Substitutions in a minibinder against a HipA N-terminal subdomain 1 domain-containing protein

The target was a HipA N-terminal subdomain 1 domain-containing protein from Bacteroidota.

Target sequence: MINYLKQLFSKSEEPHADVEVLLPKGENATFELRVDKLVIGTLHCENGVWEFKYTEDFKKNGGNYNHIAGFSNLNKVYTNDSLWPFFQTRIPGLKQPAVKEILKKEHINESNELELLKRFGKKTISNPYELELV

Starting binder sequence: MDFIDSLTPEEFEELKELLEKYGISIDTIKELMEKFEKESLTLSDVVKRLHEASGGNLSEEVLDEVYIKLEKLLNDYEWRNFN

This is the structural model for those sequences.
Amino acid sequence: MINYLKQLFSKSEEPHADVEVLLPKGENATFELRVDKLVIGTLHCENGVWEFKYTEDFKKNGGNYNHIAGFSNLNKVYTNDSLWPFFQTRIPGLKQPAVKEILKKEHINESNELELLKRFGKKTISNPYELELV
Amino acid sequence: MDFIDSLTPEEFEELKELLEKYGISIDTIKELMEKFEKESLTLSDVVKRLHEASGGNLSEEVLDEVYIKLEKLLNDYEWRNFN
């Protein structure tokens, strides 16, 4: 588990301006979860806090599709300090040799869920959903 | 497809523990995953059929948990065998 939020709340001990300057620009991102041309929902990350919500288009026009696993309430805005299991499964086991090679070659921090999701999360073979960085 | 046979011992035990927790037969999952490959189903189709096979006795939360476990196992299988 990445303890990013606890580090932010610990700033009162001895805040470092360098820590705020060193935060990666990619800490904020938005993804669209799509099937065909239908955008099901948006997944947003801001400083390690994740938000998922369904689109109004999906609520109106997605009647032939099941809810996304773990997100049964179409009207709820979900928030969490880490990725939910549905999205985590799109990231392969990090100990696999092919995955380790990619992490090393591309300088991806294996503790950074956002970097991992950007690199690995777009497609799977197990379902028709695509997760597109916007 | 030999998806179930391709699982590591740890992966198999994790799947087995989940299924036993909810009273789901491993044989039912094996059959569904064979059809998944042969009929080009989605995992949503698989869990819908699991729900029907249980006589509607599995909650939405249980079906979601099974979906998520199978998706994880399939993605790791793909990376092991095709990447």
């Amino acid at each position: 588990m990445i303890n990013y939020l606890k580090q932010l709340f610990s700033k009162s001990e001895e805040p470092h301006a360098d820590v705020e300057v060193l935060l990666p620009k990619g800490e904020n991102a938005t993804f669209e979860l799509r099937v065909d041309k239908l955008v099901i929902g948006t997944l947003h990350c801001e400083n390690g806090v994740w938000e998922f919500k369904y689109t109004e288009d999906f609520k109106k026009n997605g009647g032939n599709y099941n809810h996304i696993a773990g997100f049964s309430n179409l009207n709820k805005v979900y928030t969490n300090d880490s990725l939910w299991p549905f999205f985590q499964t799109r990231i392969p086991g990090l100990k696999q040799p092919a995955v380790k090679e990619i992490l090393k070659k591309e300088h991806i921090n294996e503790s950074n869920e956002l970097e991992l999701l950007k690199r690995f999360g777009k497609k799977t073979i197990s379902n028709p959903y695509e997760l597109e960085l916007v | 497809m030999d998806f179930i046979d391709s699982l590591t011992p740890e992966e198999f035990e994790e799947l087995k523990e989940l299924l036993e927790k909810y009273g789901i037969s491993i044989d039912t999952i094996k059959e569904l995953m064979e059809k998944f490959e042969k009929e080009s189903l989605t995992l949503s189709d698989v869990v819908k059929r699991l729900h029907e096979a249980s006589g509607g006795n599995l909650s939405e939360e249980v079906l979601d948990e099974v979906y998520i476990k199978l998706e994880k196992l399939l993605n790791d299988y793909e990376w092991r065998n095709f990447n």

All structures were computed, and the binding outcomes drawn from them were predictions rather than measurements.

1. The first substitution was N to T at position 75, in binder helix 4, and the predicted hold on the target became far tighter. Both side chains hydrogen-bonded to the backbone of target T89, but threonine also lay against target P92, while binder E71 lost its hydrogen bond to target T89. The threonine methyl group may have suited the proline ring, at least in this sequence context. This variant became the parent sequence.

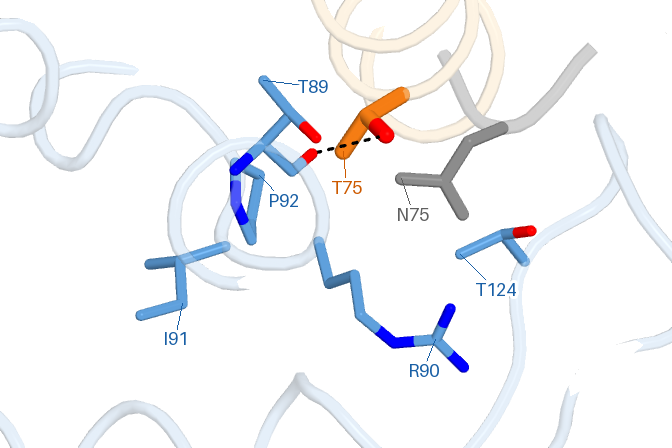
N to T at position 75, with the old side chain in gray, the new one in orange, and target T89, R90, P92 and T124 in blue. Throughout, dashed lines are the polar contacts of just the one model drawn; a bond that most other predictions lack is treated as absent in the text.

2. With the parent sequence as the baseline, E to A at position 71 in helix 4 raised predicted affinity. Alanine kept the contact with target T89 but gave up a hydrogen bond to target N127, and binder F36 ceased to rest against target S126. A small, uncharged residue perhaps fitted here more easily than a carboxylate, which is costly to bury. The substitution was carried forward.

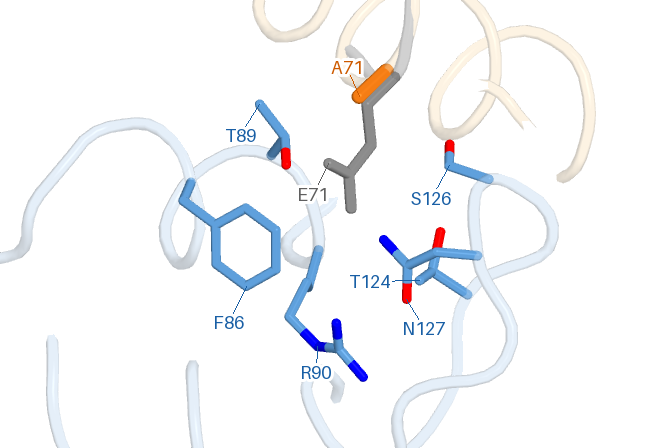
E to A at position 71, with target F86, T89, S126 and N127.

3. The result for E to Q at position 14 was that predicted binding held steady. Neither residue at this helix 1 site made a lasting contact with the target, which probably explained why the charge mattered little. The parent sequence was retained.

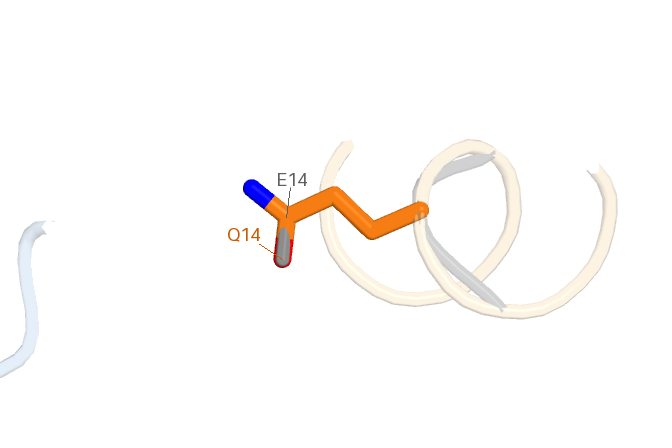
E to Q at position 14, with no target residue near enough to be drawn.

4. Following K to R at position 72 in helix 4, the binder was predicted to bind about as strongly as before. Arginine preserved the positive charge and the contact with target T89, and added a hydrogen bond to target H16. That bond brought no evident benefit, and the substitution was not kept.

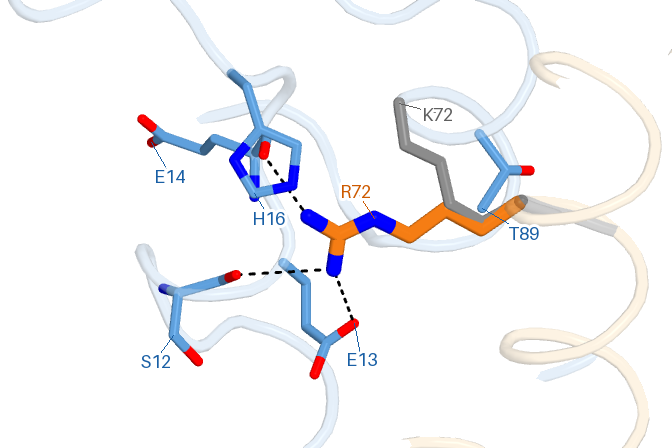
K to R at position 72, with target E13, E14, H16 and T89.

5. Introducing A to F at position 71 and D to N at position 76, both in helix 4, gave a far weaker predicted binder. The phenyl ring touched target N127 as well as T89, while binder N76 kept the hydrogen bond to the target G93 backbone but lost that to target Q96. Binder L43 lost its backbone hydrogen bond and packing with target S126, which binder E78 now engaged, and binder Y67 lost its bond to target N127. Crowding by the ring was plausible, although neither substitution was tested alone. Both were discarded.

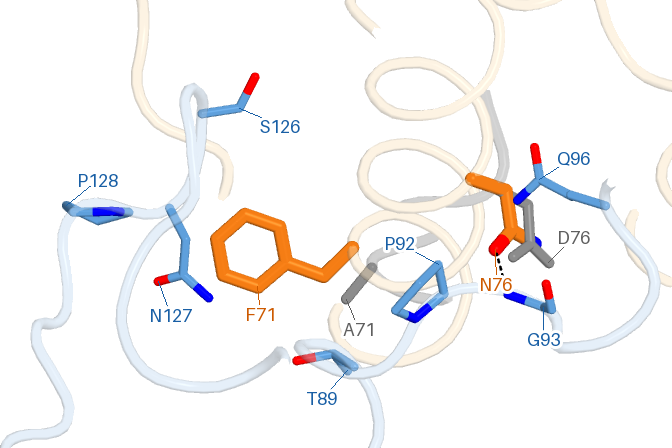
A to F at position 71 and D to N at position 76, with target T89, G93, Q96 and N127.

6. The next substitution was L to K at position 43, in helix 3, and the modelled hold loosened. Leucine had rested against target S126 and shared a backbone hydrogen bond with it. Lysine instead met target N66 and A69 and bonded to the backbone of target H67. The binder shifted, and its E60 and D64 lost their hydrogen bonds to target H67, suggesting that the long, charged side chain encouraged a poorer arrangement. Leucine was retained.

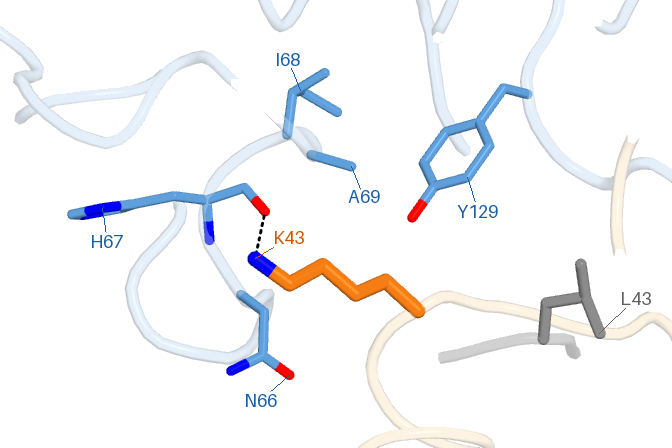
L to K at position 43, with target N66, H67 and A69.

7. Relative to the parent sequence, F to L at position 36 in helix 2 lowered predicted affinity. Phenylalanine had only grazed target I125, and leucine only grazed target S126. Elsewhere, binder L43 parted from target S126 and binder Y67 lost its bond to target N127, while binder S44 gained a bond to target Y129 and binder E78 reached target T124 and I125. The aromatic ring may have supported the binding surface indirectly, and it stayed in the parent sequence.

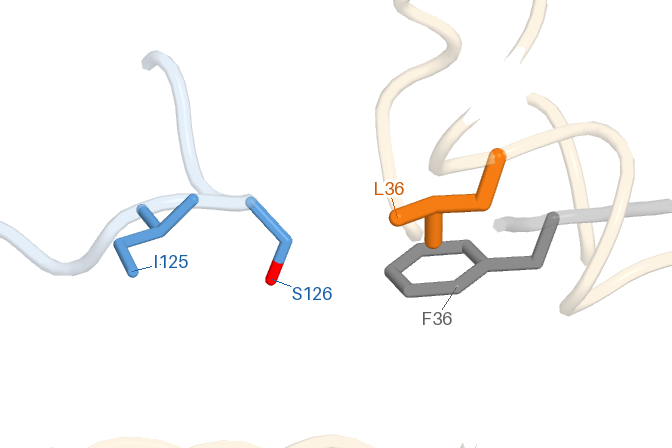
F to L at position 36, with target I125 and S126.

8. For E to G at position 60 in helix 4, the finding was that computed binding held steady. Glutamate had lain against target H67 and hydrogen-bonded to it, whereas glycine made no persistent contact. This interaction therefore seemed dispensable. The parent sequence was unchanged.

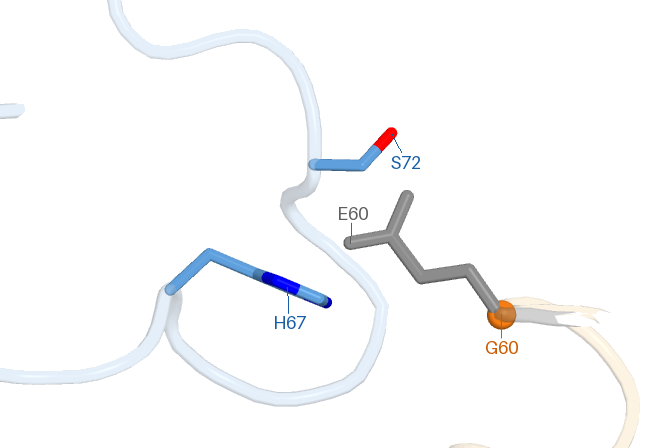
E to G at position 60, with target H67 and S72.

9. Following T to N at position 75, the binder was expected to bind about as strongly as before. The restored asparagine kept the bond to the target T89 backbone and traded contact with target P92 for packing against target R90 and a hydrogen bond to target T124. Target S126 bonded to the backbone of binder A71 in place of binder L43, and binder I68 left target F86. The large advantage of threonine in step 1 may thus have depended on glutamate at binder position 71. Threonine remained in the parent sequence.

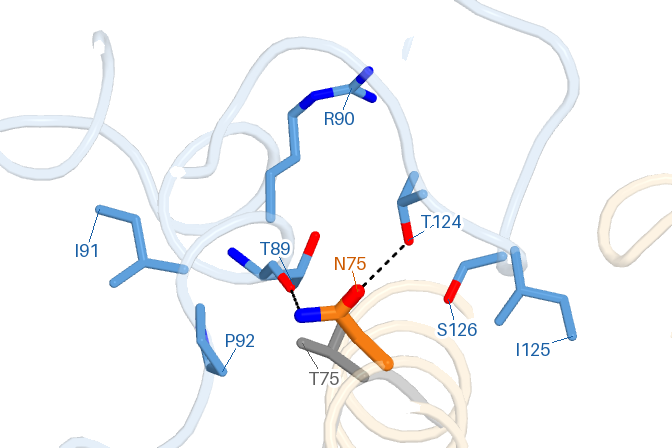
T to N at position 75, with target T89, R90, P92 and T124.

10. Introducing S to T at position 44 in helix 3 and D to N at position 64 in helix 4 produced a weaker predicted binder. Threonine settled against target N66, which serine had only brushed. Binder D64 had hydrogen-bonded to target H67 and the target G70 backbone, but asparagine merely skimmed target A69 and G70. Binder E60 and I68 also lost contact with target H67 and A69, respectively. Loosening along this target loop may have been responsible, and the pair was dropped.

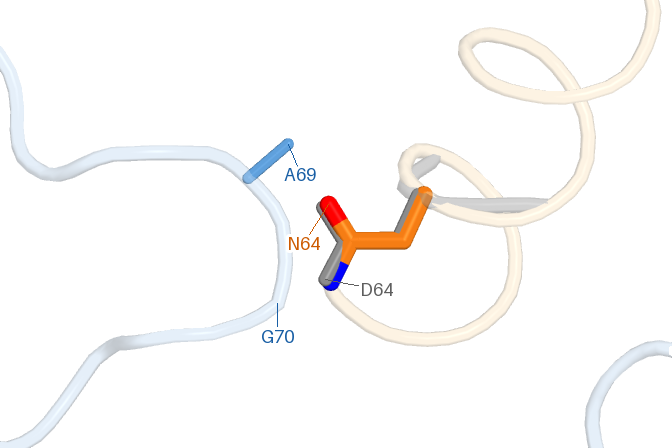
D to N at position 64, with target A69 and G70.

11. The substitution was D to Y at position 76, and the predicted hold was neither tighter nor looser. Aspartate had hydrogen-bonded to target Q96 and the target G93 backbone. Tyrosine lay over target P92 and G93 and bonded to target Q96 through its own backbone, so ring packing may have offset the lost polar contact. It was not adopted.

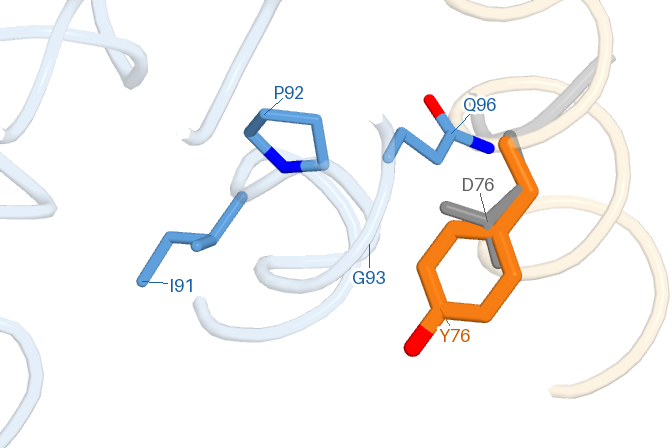
D to Y at position 76, with target P92, G93 and Q96.

12. Against the parent sequence, S to I at position 44 with A to Y at position 71 greatly lowered predicted affinity. Isoleucine exchanged a glancing contact with target N66 for packing against target Y129, and the new tyrosine touched target T89 and N127, hydrogen-bonding to the latter. As in step 5, binder L43 separated from target S126 and binder Y67 lost its bond to target N127, again suggesting too much bulk at position 71. Neither substitution was kept.

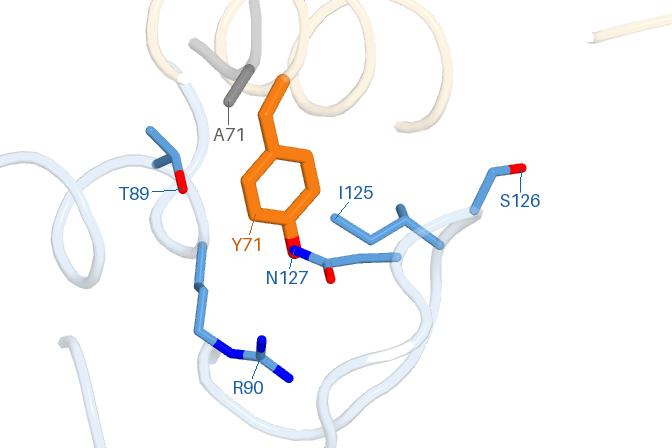
A to Y at position 71, with target T89, S126 and N127.

13. The outcome of E to S at position 60 with D to E at position 76 was that modelled binding held steady. Serine lost the hydrogen bond to target H67 and scarcely reached it, while the longer carboxylate at position 76 reproduced the bonds to target G93 and Q96. Both sites again appeared tolerant, and the parent sequence stood.

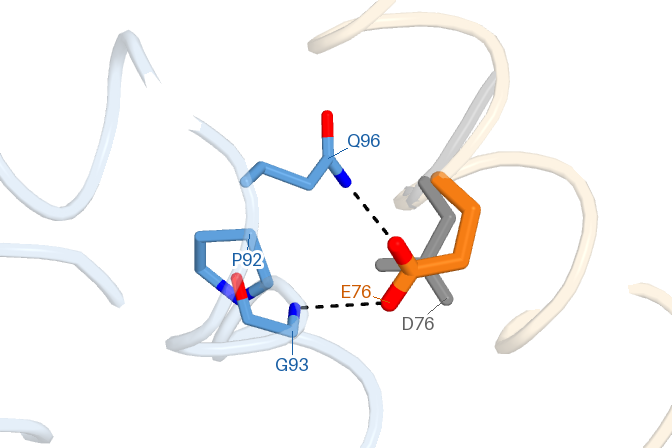
D to E at position 76, with target P92, G93 and Q96.

14. Following K to Q at position 35 in helix 2 and S to D at position 44, the binder was predicted to bind more strongly. Position 35 had no stable target contact before or after. Where serine had only brushed target N66, aspartate lay against target Y129 and hydrogen-bonded to it, a natural pairing of carboxylate and phenolic hydroxyl. This offered a possible explanation, but the contributions of the substitutions were not separated. Both were carried forward.

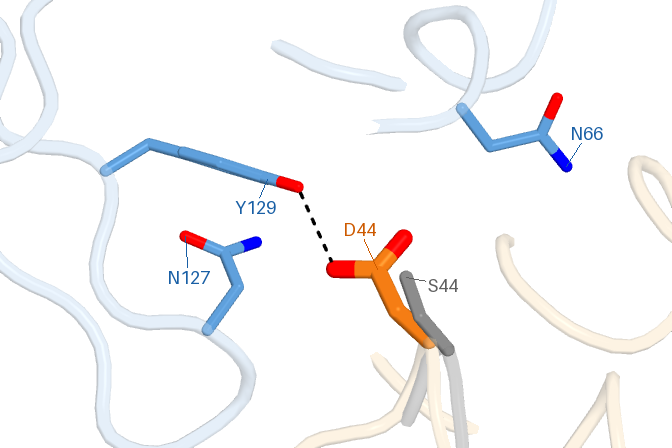
S to D at position 44, with target N66, N127 and Y129.

15. Introducing D to F at position 64 and T to L at position 75 yielded a far weaker predicted binder. Phenylalanine lay against target A69, G70 and P85, and leucine against target R90, I91 and P92, but the former hydrogen bonds to target H67, G70 and T89 were gone. Binder D44 also lost target Y129, and binder E60 its bond to target H67. Nonpolar packing apparently could not replace these polar contacts, and the pair was rejected.

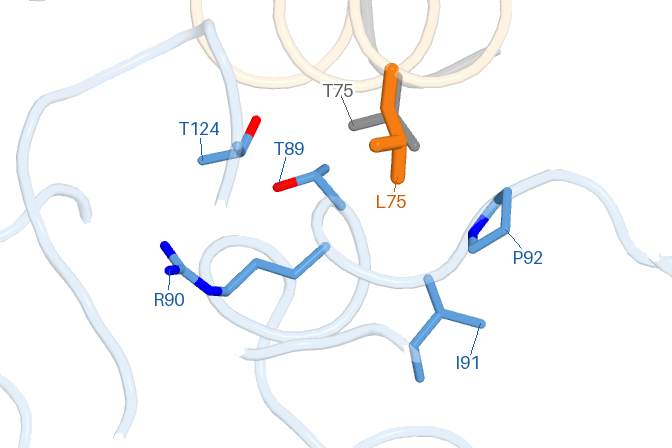
T to L at position 75, with target T89, R90, I91 and P92.

16. The substitution was D to N at position 64 alone, and the computed hold was essentially unchanged. Asparagine still touched target A69 but did not bond to target H67 or G70, and binder E60 left target H67. Binder D44 moved its packing from target Y129 to N66. The loss in step 10 might therefore have involved threonine at position 44, or the different parent sequence. Aspartate was retained.

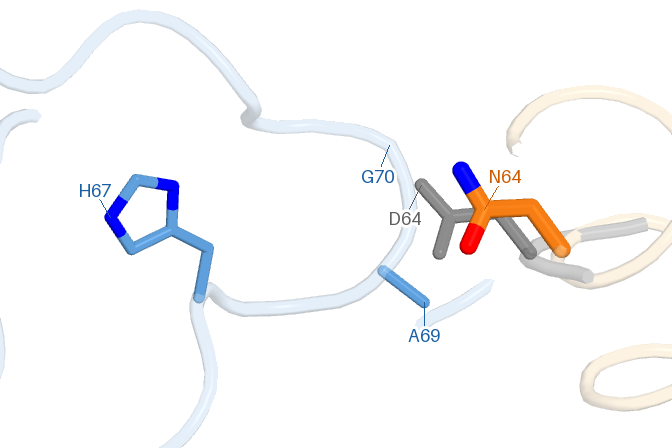
D to N at position 64, with target H67, A69 and G70.

17. Compared with the parent sequence, K to S at position 72 kept predicted affinity at baseline. Serine contacted target T89 as lysine had, suggesting that neither length nor charge was needed here. The substitution was not carried forward.

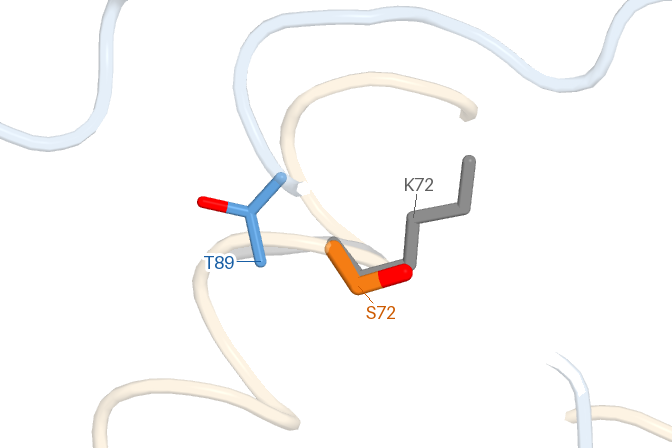
K to S at position 72, with target T89.

18. The result for Y to L at position 67 with A to F at position 71, both in helix 4, was that predicted binding deteriorated. Tyrosine had rested against target A69 and F86 and hydrogen-bonded to target N127, whereas leucine hardly reached target A69. Phenylalanine extended beyond target T89 to N127 and Y129, and binder L43 lost its backbone bond to target S126. Either the missing tyrosine or the added bulk could have contributed, and neither substitution was kept.

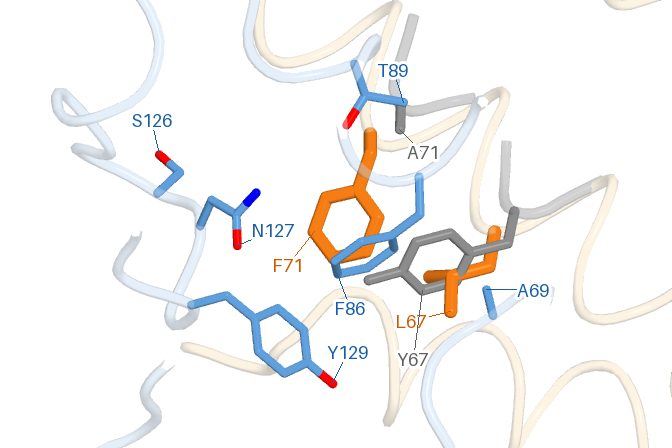
Y to L at position 67 and A to F at position 71, with target A69, F86, T89, N127 and Y129.

The best design overall came from step 14 and was predicted to bind far better than the starting binder. It carried K to Q at position 35, S to D at position 44, E to A at position 71 and N to T at position 75.

Final binder sequence: MDFIDSLTPEEFEELKELLEKYGISIDTIKELMEQFEKESLTLDDVVKRLHEASGGNLSEEVLDEVYIKLAKLLTDYEWRNFN

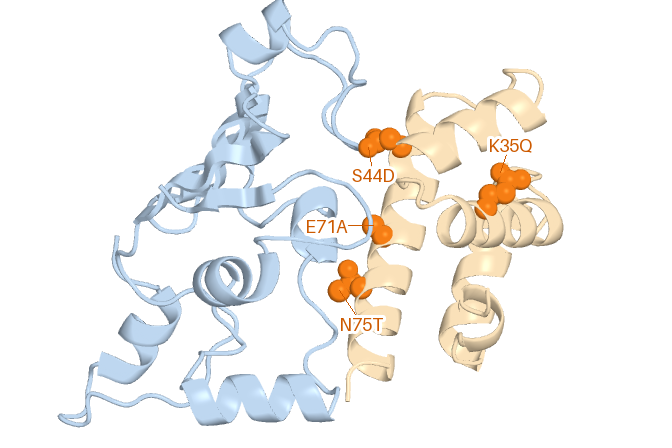
The final complex, with the target in pale blue, the binder in pale orange and the side chains that differ from the start as orange spheres.

The predictions favored an interface carried by binder helix 4, with helix 3 meeting the target loop from S126 to Y129. On the binder, they favored a small residue at position 71, and threonine or, alongside A71, asparagine at position 75 to bond to the target T89 backbone. They also favored keeping binder L43 against target S126, binder Y67 between target F86 and N127, and an aromatic ring at position 36. Binder D44, bonded to target Y129, was favored in combination with binder Q35. Binder W79 lay against a hydrophobic patch of target P92, A98, V99, I102 and F120, but was never varied.

Binder positions 14, 60, 72 and 76 tolerated change, and position 64 accepted asparagine in the final background. The predictions disfavored lysine at position 43, leucine at position 36, threonine at 44 paired with asparagine at 64, and hydrophobic residues at 64 and 75 together. They also disfavored every variant with an aromatic residue at position 71, although each of those carried a second substitution.